Side-chain substitutions in a nanobody directed at YhbY

The target is the ribosome assembly RNA-binding protein YhbY from Gammaproteobacteria: MELSERQKRYLRALGHRLQPVVRLGAAGASEAVVQELDRALAHHELLKVKVRAADRRQRDALLARLCEATGAALVLRIGHTALLYRPRPEDPRIKLPPP

The starting nanobody, numbered sequentially along its chain, is: QVQLQESGGGLVQAGGSLRLSCAASGNISSLPLMGWYRQAPGKERELVASITSSGYRKYADSVKGRFTISRDNAKNTVYLQMNSLKPEDTAVYYCAAVSSFRGDRPVYGPEGMDYWGQGTQVTVSS

Co-folded model of the target and the binder:
């Protein structure tokens, strides 16, 4: 999924005060983690995850893997927290501005 | 262990439709990702469509608007509805599934799939 910078800014503002709803541990992108994230995205569309990884490269690789597996867009990453977005396919709750 | 069996392939004229089915021996609700791949003669196996356990769908650009993937967890089956078929859709179609996402394999590449069906031939005549 591709988001414009305008759309990312809008989503960052919406997600500013969100608390992480999924925690990703050292196990990485296990099937259970992917299914949990997939379900959370179907329910929330915009959510934060907390990522425990040994270093920045490992964290970034894990996030990229999870986004690839779920179809989510990475909107923002600060430290161990990432903001992810995936609209519901037919009735998105979040109305994005035009690109 | 999951076993996958495709059915519904065959010969069809261009513009026609086919529906492929993939019956699973295991509970497909525990599989985070399932999909359909195809392999034409002389080409590599390529992703056609995928579906997550929550129903999020992804399609190859070449089939968008013509093919629809769906799943029926009660029947333990994944479907591929193929409309407006073209001769270039001729290939062996394989059902595939992921049970784990190993970090050293592409998610949507053939190397990323843990289970494969035997394949079903689809031939689209002009």

All structures and binding outcomes here are computed, and none has been measured.

The first variant changes Ser53 to Ile in CDR2 and Val107 to Leu in CDR3. The predicted effect is negative, and no reliable pose emerges. Ile cannot keep the serine's hydrogen bond to target Asp38, and Leu reshapes a side chain that rests against target Arg65, Glu68 and Ala69. Either could be responsible.

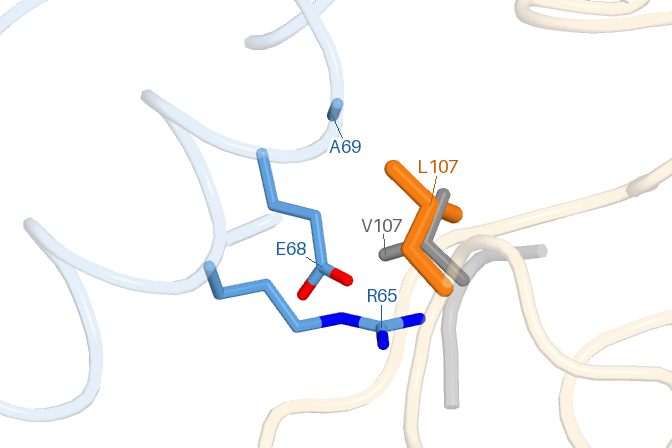
Val107 to Leu beside target Arg65, Glu68 and Ala69, with the old side chain gray, the new one orange and target residues blue. Dashes in these pictures mark polar contacts in a single prediction; the text counts only contacts that most of the models share.

Changing Leu31 to Ile in CDR1 increases predicted affinity. Leu grazes target Gln35, and Ile also brushes target Glu31, while binder Ser29 loses a backbone hydrogen bond to Gln35. These contacts hardly explain the gain, though branching nearer the backbone may steady the loop. This variant becomes the template, the design on which further substitutions are made.

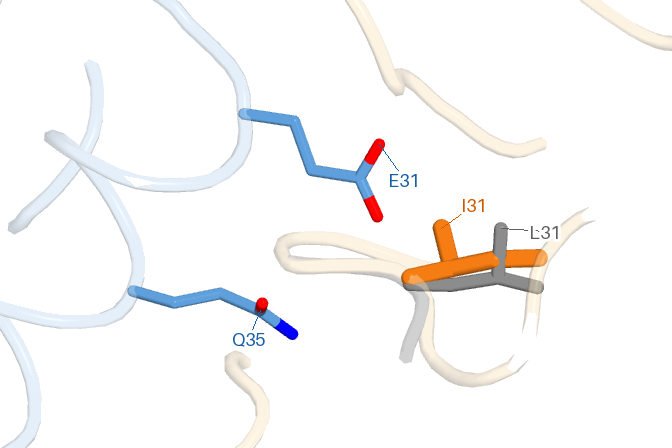
Leu31 to Ile near target Glu31 and Gln35.

The next variant combines Ser30 to Tyr, Tyr56 to Met and Pro106 to Gln, one in each CDR. The modelled interface deteriorates sharply, leaving no dependable pose. In the template, Ser30 hydrogen-bonds to target Gln35, Tyr56 lies against target Thr70, Gly71 and Arg86, and Pro106 skims target Arg65 and Glu68. Their separate contributions are unknown.

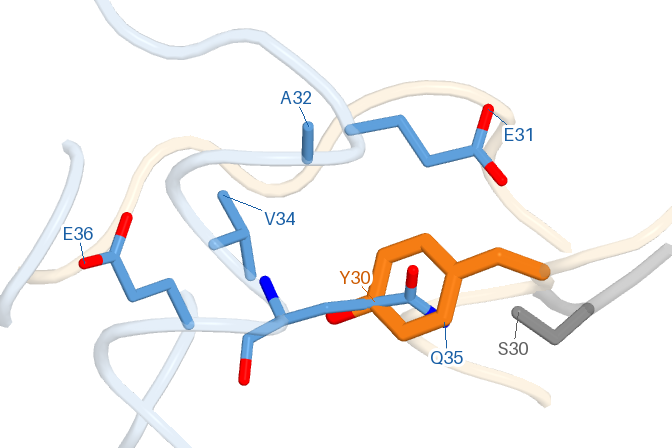
Ser30 to Tyr, laid onto the template's pose, near target Glu31, Val34 and Gln35.

With Ser53 to Pro alone, predicted affinity is essentially unchanged. A hydrogen bond to target Asp38 gives way to a faint contact, which suggests that the bond is dispensable or that proline's rigidity compensates. The template keeps Ser.

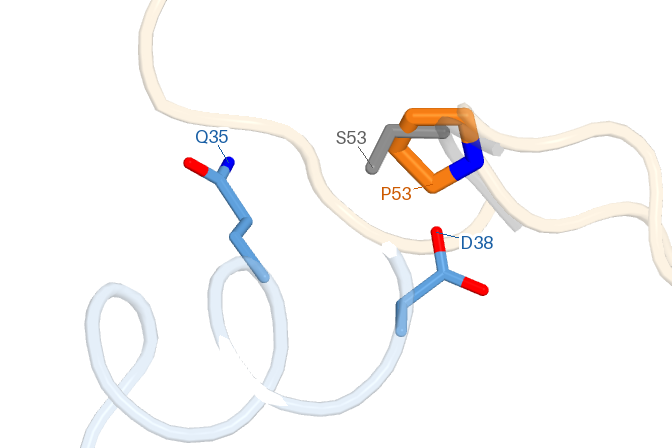
Ser53 to Pro beside target Gln35 and Asp38.

Pro106 to Ala with Val107 to Ile is far inferior by the score, and its pose is uncertain. Val107 normally fits against the target helix bearing Arg65, Glu68 and Ala69, with a backbone hydrogen bond to Glu68. Enlarging it while loosening the adjacent backbone may disturb that fit.

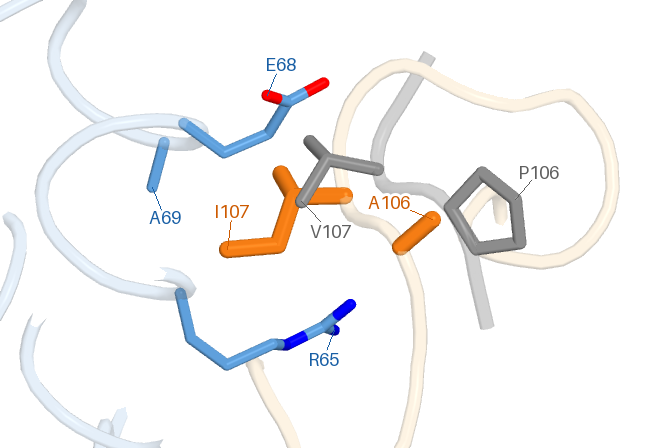
Val107 to Ile and Pro106 to Ala by target Arg65, Glu68 and Ala69.

For Pro32 to Ala in CDR1 with Asp104 to Met in CDR3, the predicted effect is strongly negative. No pose can be trusted. Pro32 had covered target Glu31, Val34 and Gln35, whereas Asp104 only grazed target Arg65. Reduced packing and the loss of a charge complementary to arginine are both plausible causes.

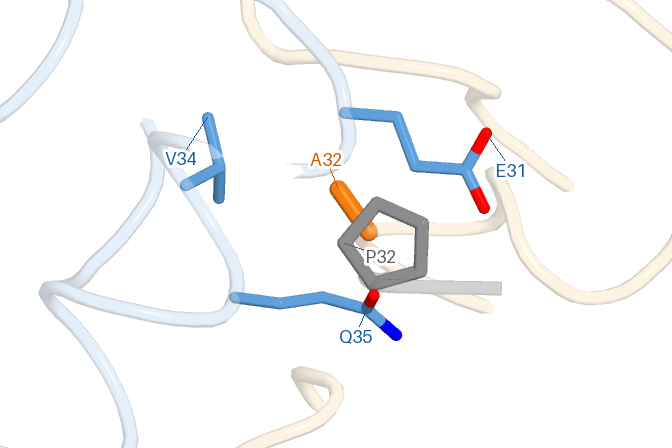
Pro32 to Ala, laid onto the template's pose, by target Glu31, Val34 and Gln35.

Ser30 to Asn with Asp104 to Asn leaves the score about level. Position 30 exchanges its hydrogen bond to target Gln35 for a light touch, Asn104 still grazes target Arg65, and binder Ser53 loses its bond to target Asp38. Neither those bonds nor the charge at 104 appears essential. The template stands.

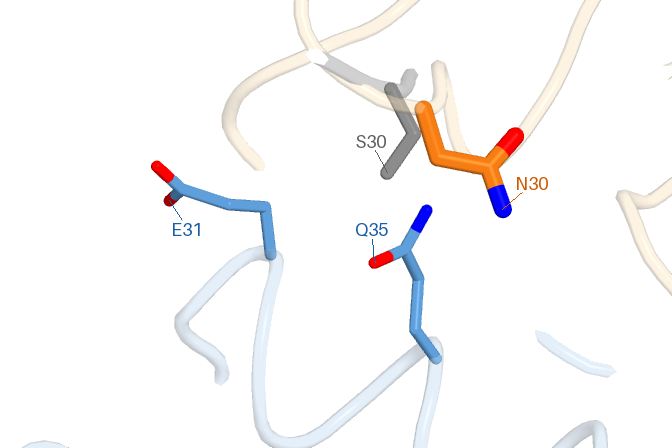
Ser30 to Asn near target Glu31 and Gln35.

When Tyr56 to Trp accompanies Ser99 to Val in CDR3, the modelled interface improves. Trp meets the same target residues as Tyr, namely Thr70, Gly71 and Arg86, and its broader ring may cover them better. Val99, like Ser, only brushes target Glu31. This variant cannot divide the credit, and both substitutions enter the template.

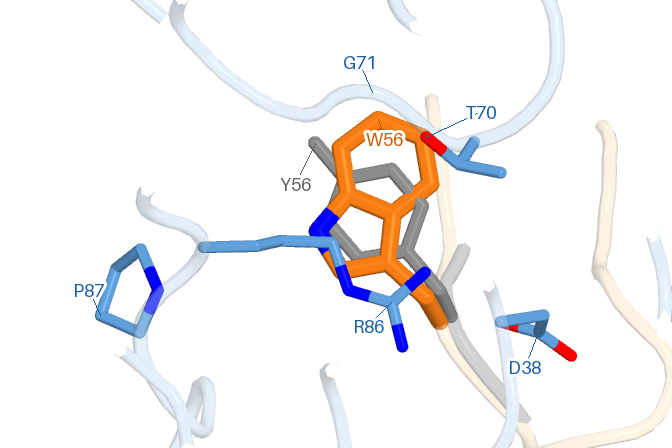
Tyr56 to Trp among target Thr70, Gly71 and Arg86.

Ser53 to Pro, now paired with Gly103 to Lys in CDR3, decreases predicted affinity. Position 53 gives up hydrogen bonds to target Gln35 and Asp38, and binder Phe101 loses contact with target Ala29. Lys, like Gly, lightly touches target Arg65, but brings a like charge and less backbone freedom. Because Pro53 was neutral earlier, Lys is the likelier cause, although the template has since changed.

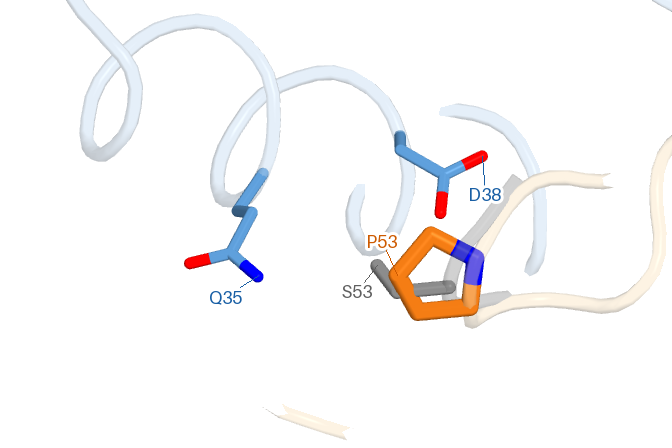
Ser53 to Pro next to target Gln35 and Asp38.

A variant carrying Pro32 to Phe, Trp56 to Tyr and Pro106 to Arg is far inferior by the score. Phe32 reaches target Asp38 at the expense of Glu31, Tyr56 keeps the tryptophan's partners, and Arg106 finds no stable contact. Binder Ser53 and Phe101 lose hydrogen bonds to target Gln35 and Arg65, respectively. New contacts from binder Phe101 and Tyr108 evidently do not compensate.

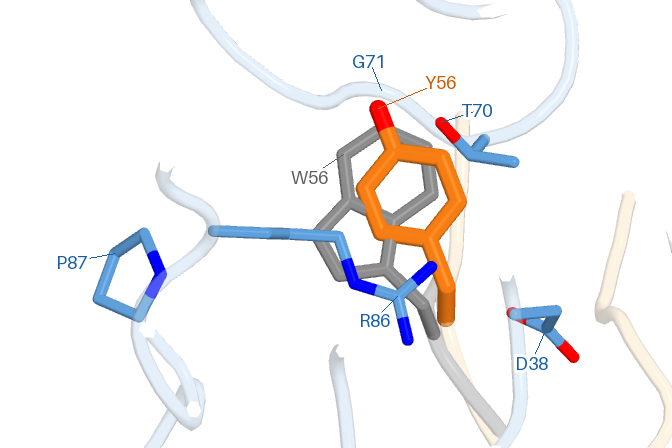
Trp56 to Tyr among target Thr70, Gly71 and Arg86.

Pro32 to Ile, Ser53 to Pro and Val98 to Leu in CDR3 together have a positive predicted effect. Ile32 lies against target Glu31 and Val34 but leaves Gln35, which gains a backbone hydrogen bond from binder Ile31. Pro53 just grazes target Asp38, and Leu98, like Val, has no lasting target contact. Binder Phe101 and Arg105 lose backbone bonds to target Arg65, but Phe101 now packs against that residue and Leu62. Better nonpolar burial may outweigh the lost bonds. All three substitutions are carried forward.

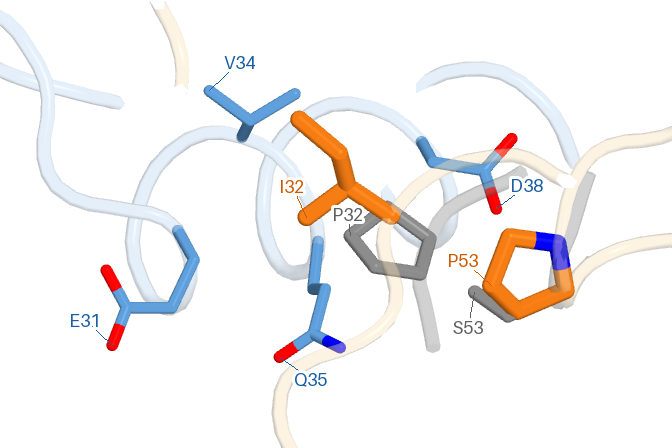
Pro32 to Ile and Ser53 to Pro along target Glu31, Val34, Gln35 and Asp38.

With Pro53 to Ile, Phe101 to Tyr and Val107 to Leu, predicted affinity decreases steeply and the pose is unresolved. The template's Phe101 nestles among target Ala29, Val34, Leu62, Arg65, Leu66 and Ala69, a largely nonpolar site where a hydroxyl could be costly. However, the other two substitutions were already unfavorable as a pair, so Tyr cannot be singled out.

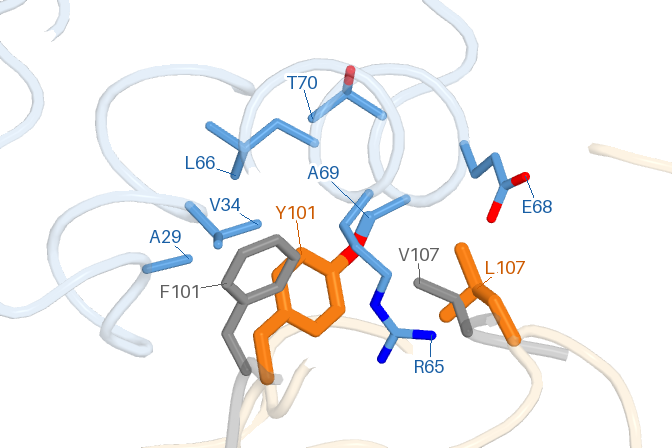
Phe101 to Tyr and Val107 to Leu near target Val34, Arg65, Leu66, Glu68 and Ala69.

Ser54 to Arg in CDR2 makes the modelled interface deteriorate greatly. Ser hydrogen-bonds to target Asp38 through both backbone and side chain, and also to target Arg86. Arg loses these bonds and stretches across target Asp38, Arg39 and Ala42, close to the like charge of Arg39. Binder Tyr108 also loses its backbone bond to target Glu68. Despite the acidic Asp38, this site seems to suit a small hydroxyl better than a long cation.

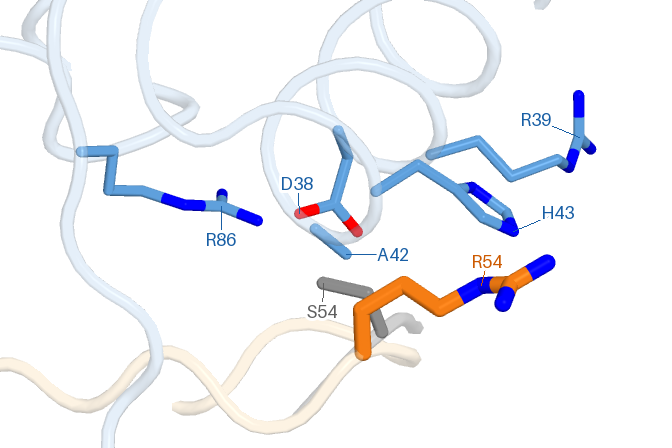
Ser54 to Arg among target Asp38, Arg39, Ala42 and Arg86.

Trp56 to Tyr on its own has a strongly negative predicted effect. The pose shifts, and the smaller ring leaves target Thr70 and Gly71 to lie against Arg86 and Pro89. Binder Ser29 and Ile31 lose backbone bonds to target Gln35, and binder Ser54 loses its bond to Arg86, although some new packing appears elsewhere. Tyr held this site in earlier designs, but here the larger ring seems necessary to anchor the pose.

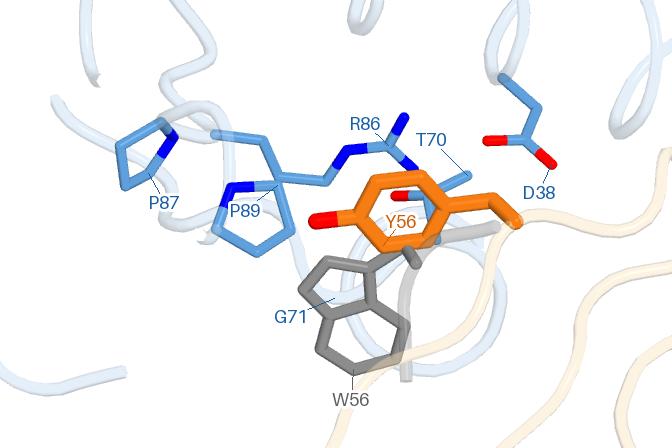
Trp56 to Tyr near target Thr70, Gly71, Arg86 and Pro89.

Predicted affinity decreases markedly with Pro53 to Thr, Ser54 to Thr and Pro106 to Phe, and the model settles on no credible pose. Thr retains a hydroxyl at 54, but its methyl may crowd the bonds to target Asp38 and Arg86. Both prolines touched the target only lightly, so replacing them may chiefly alter loop shape.

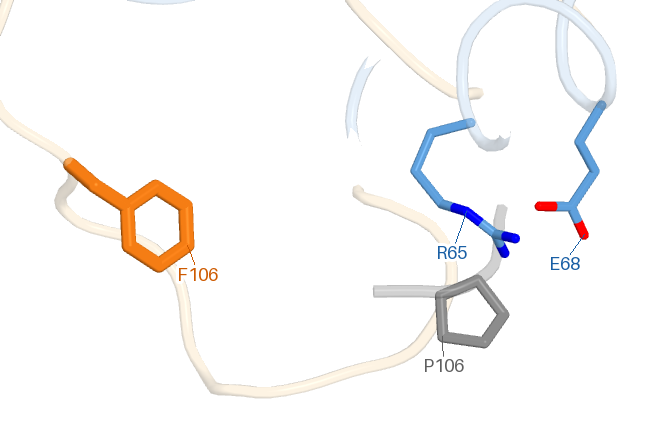
Pro106 to Phe, laid onto the template's pose, beside target Arg65 and Glu68.

Pro53 to Ile with Pro106 to Val is much inferior by the score. Ile53 rests against target Gln35 instead of grazing Asp38, and Val106 brushes target Glu68 but no longer Arg65. These small differences do not explain so large a loss, which may instead reflect lost backbone restraint.

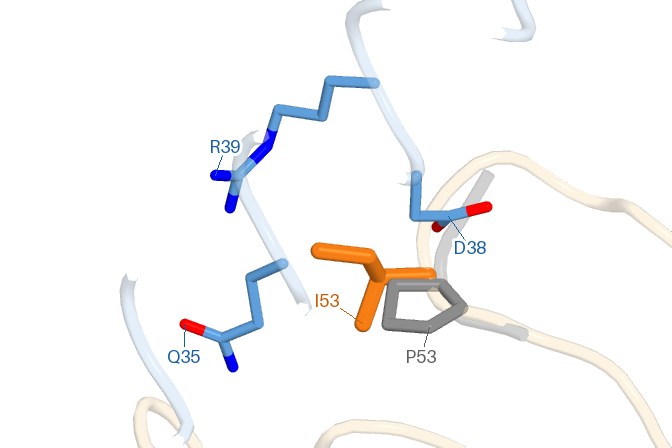
Pro53 to Ile near target Gln35, Asp38 and Arg39.

The best design is therefore the template carrying Ile31, Ile32, Pro53, Trp56, Leu98 and Val99. It is far superior to the start by the score, and its interface is predicted with confidence: QVQLQESGGGLVQAGGSLRLSCAASGNISSIILMGWYRQAPGKERELVASITPSGWRKYADSVKGRFTISRDNAKNTVYLQMNSLKPEDTAVYYCAALVSFRGDRPVYGPEGMDYWGQGTQVTVSS

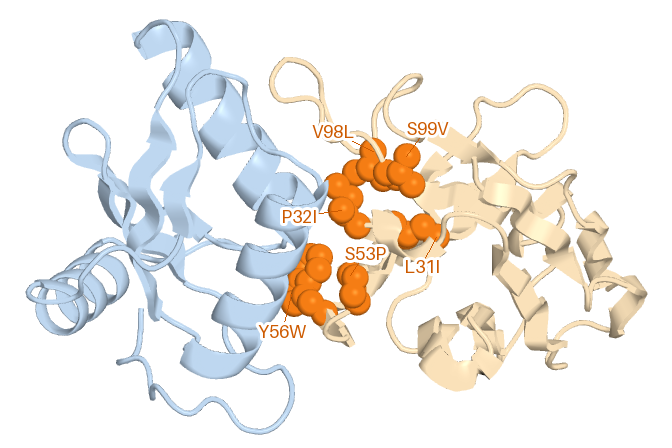
The final complex, with the target pale blue, the binder pale orange and side chains that differ from the start as orange spheres.

Against YhbY, the predictions favor nonpolar coverage of its helices, held in place by hydrogen bonds. Binder Phe101 fills the site around target Val34, Leu62 and Leu66, Ile32 adds an aliphatic contact at Val34, and Val107 and Tyr108 lie against and backbone-bond to target Glu68. Position 56 favors a broad aromatic ring over target Thr70, Gly71 and Arg86. Position 54 favors a small hydroxyl bridging target Asp38 and Arg86, supported by binder Thr52 at Asp38, while the CDR1 backbone engages target Gln35.

The clearest predicted penalties come from Arg at 54 and a return to Tyr at 56. Replacing Pro106, enlarging Val107 and placing Ile at 53 are also disfavored wherever they appear, though each is seen only alongside other substitutions.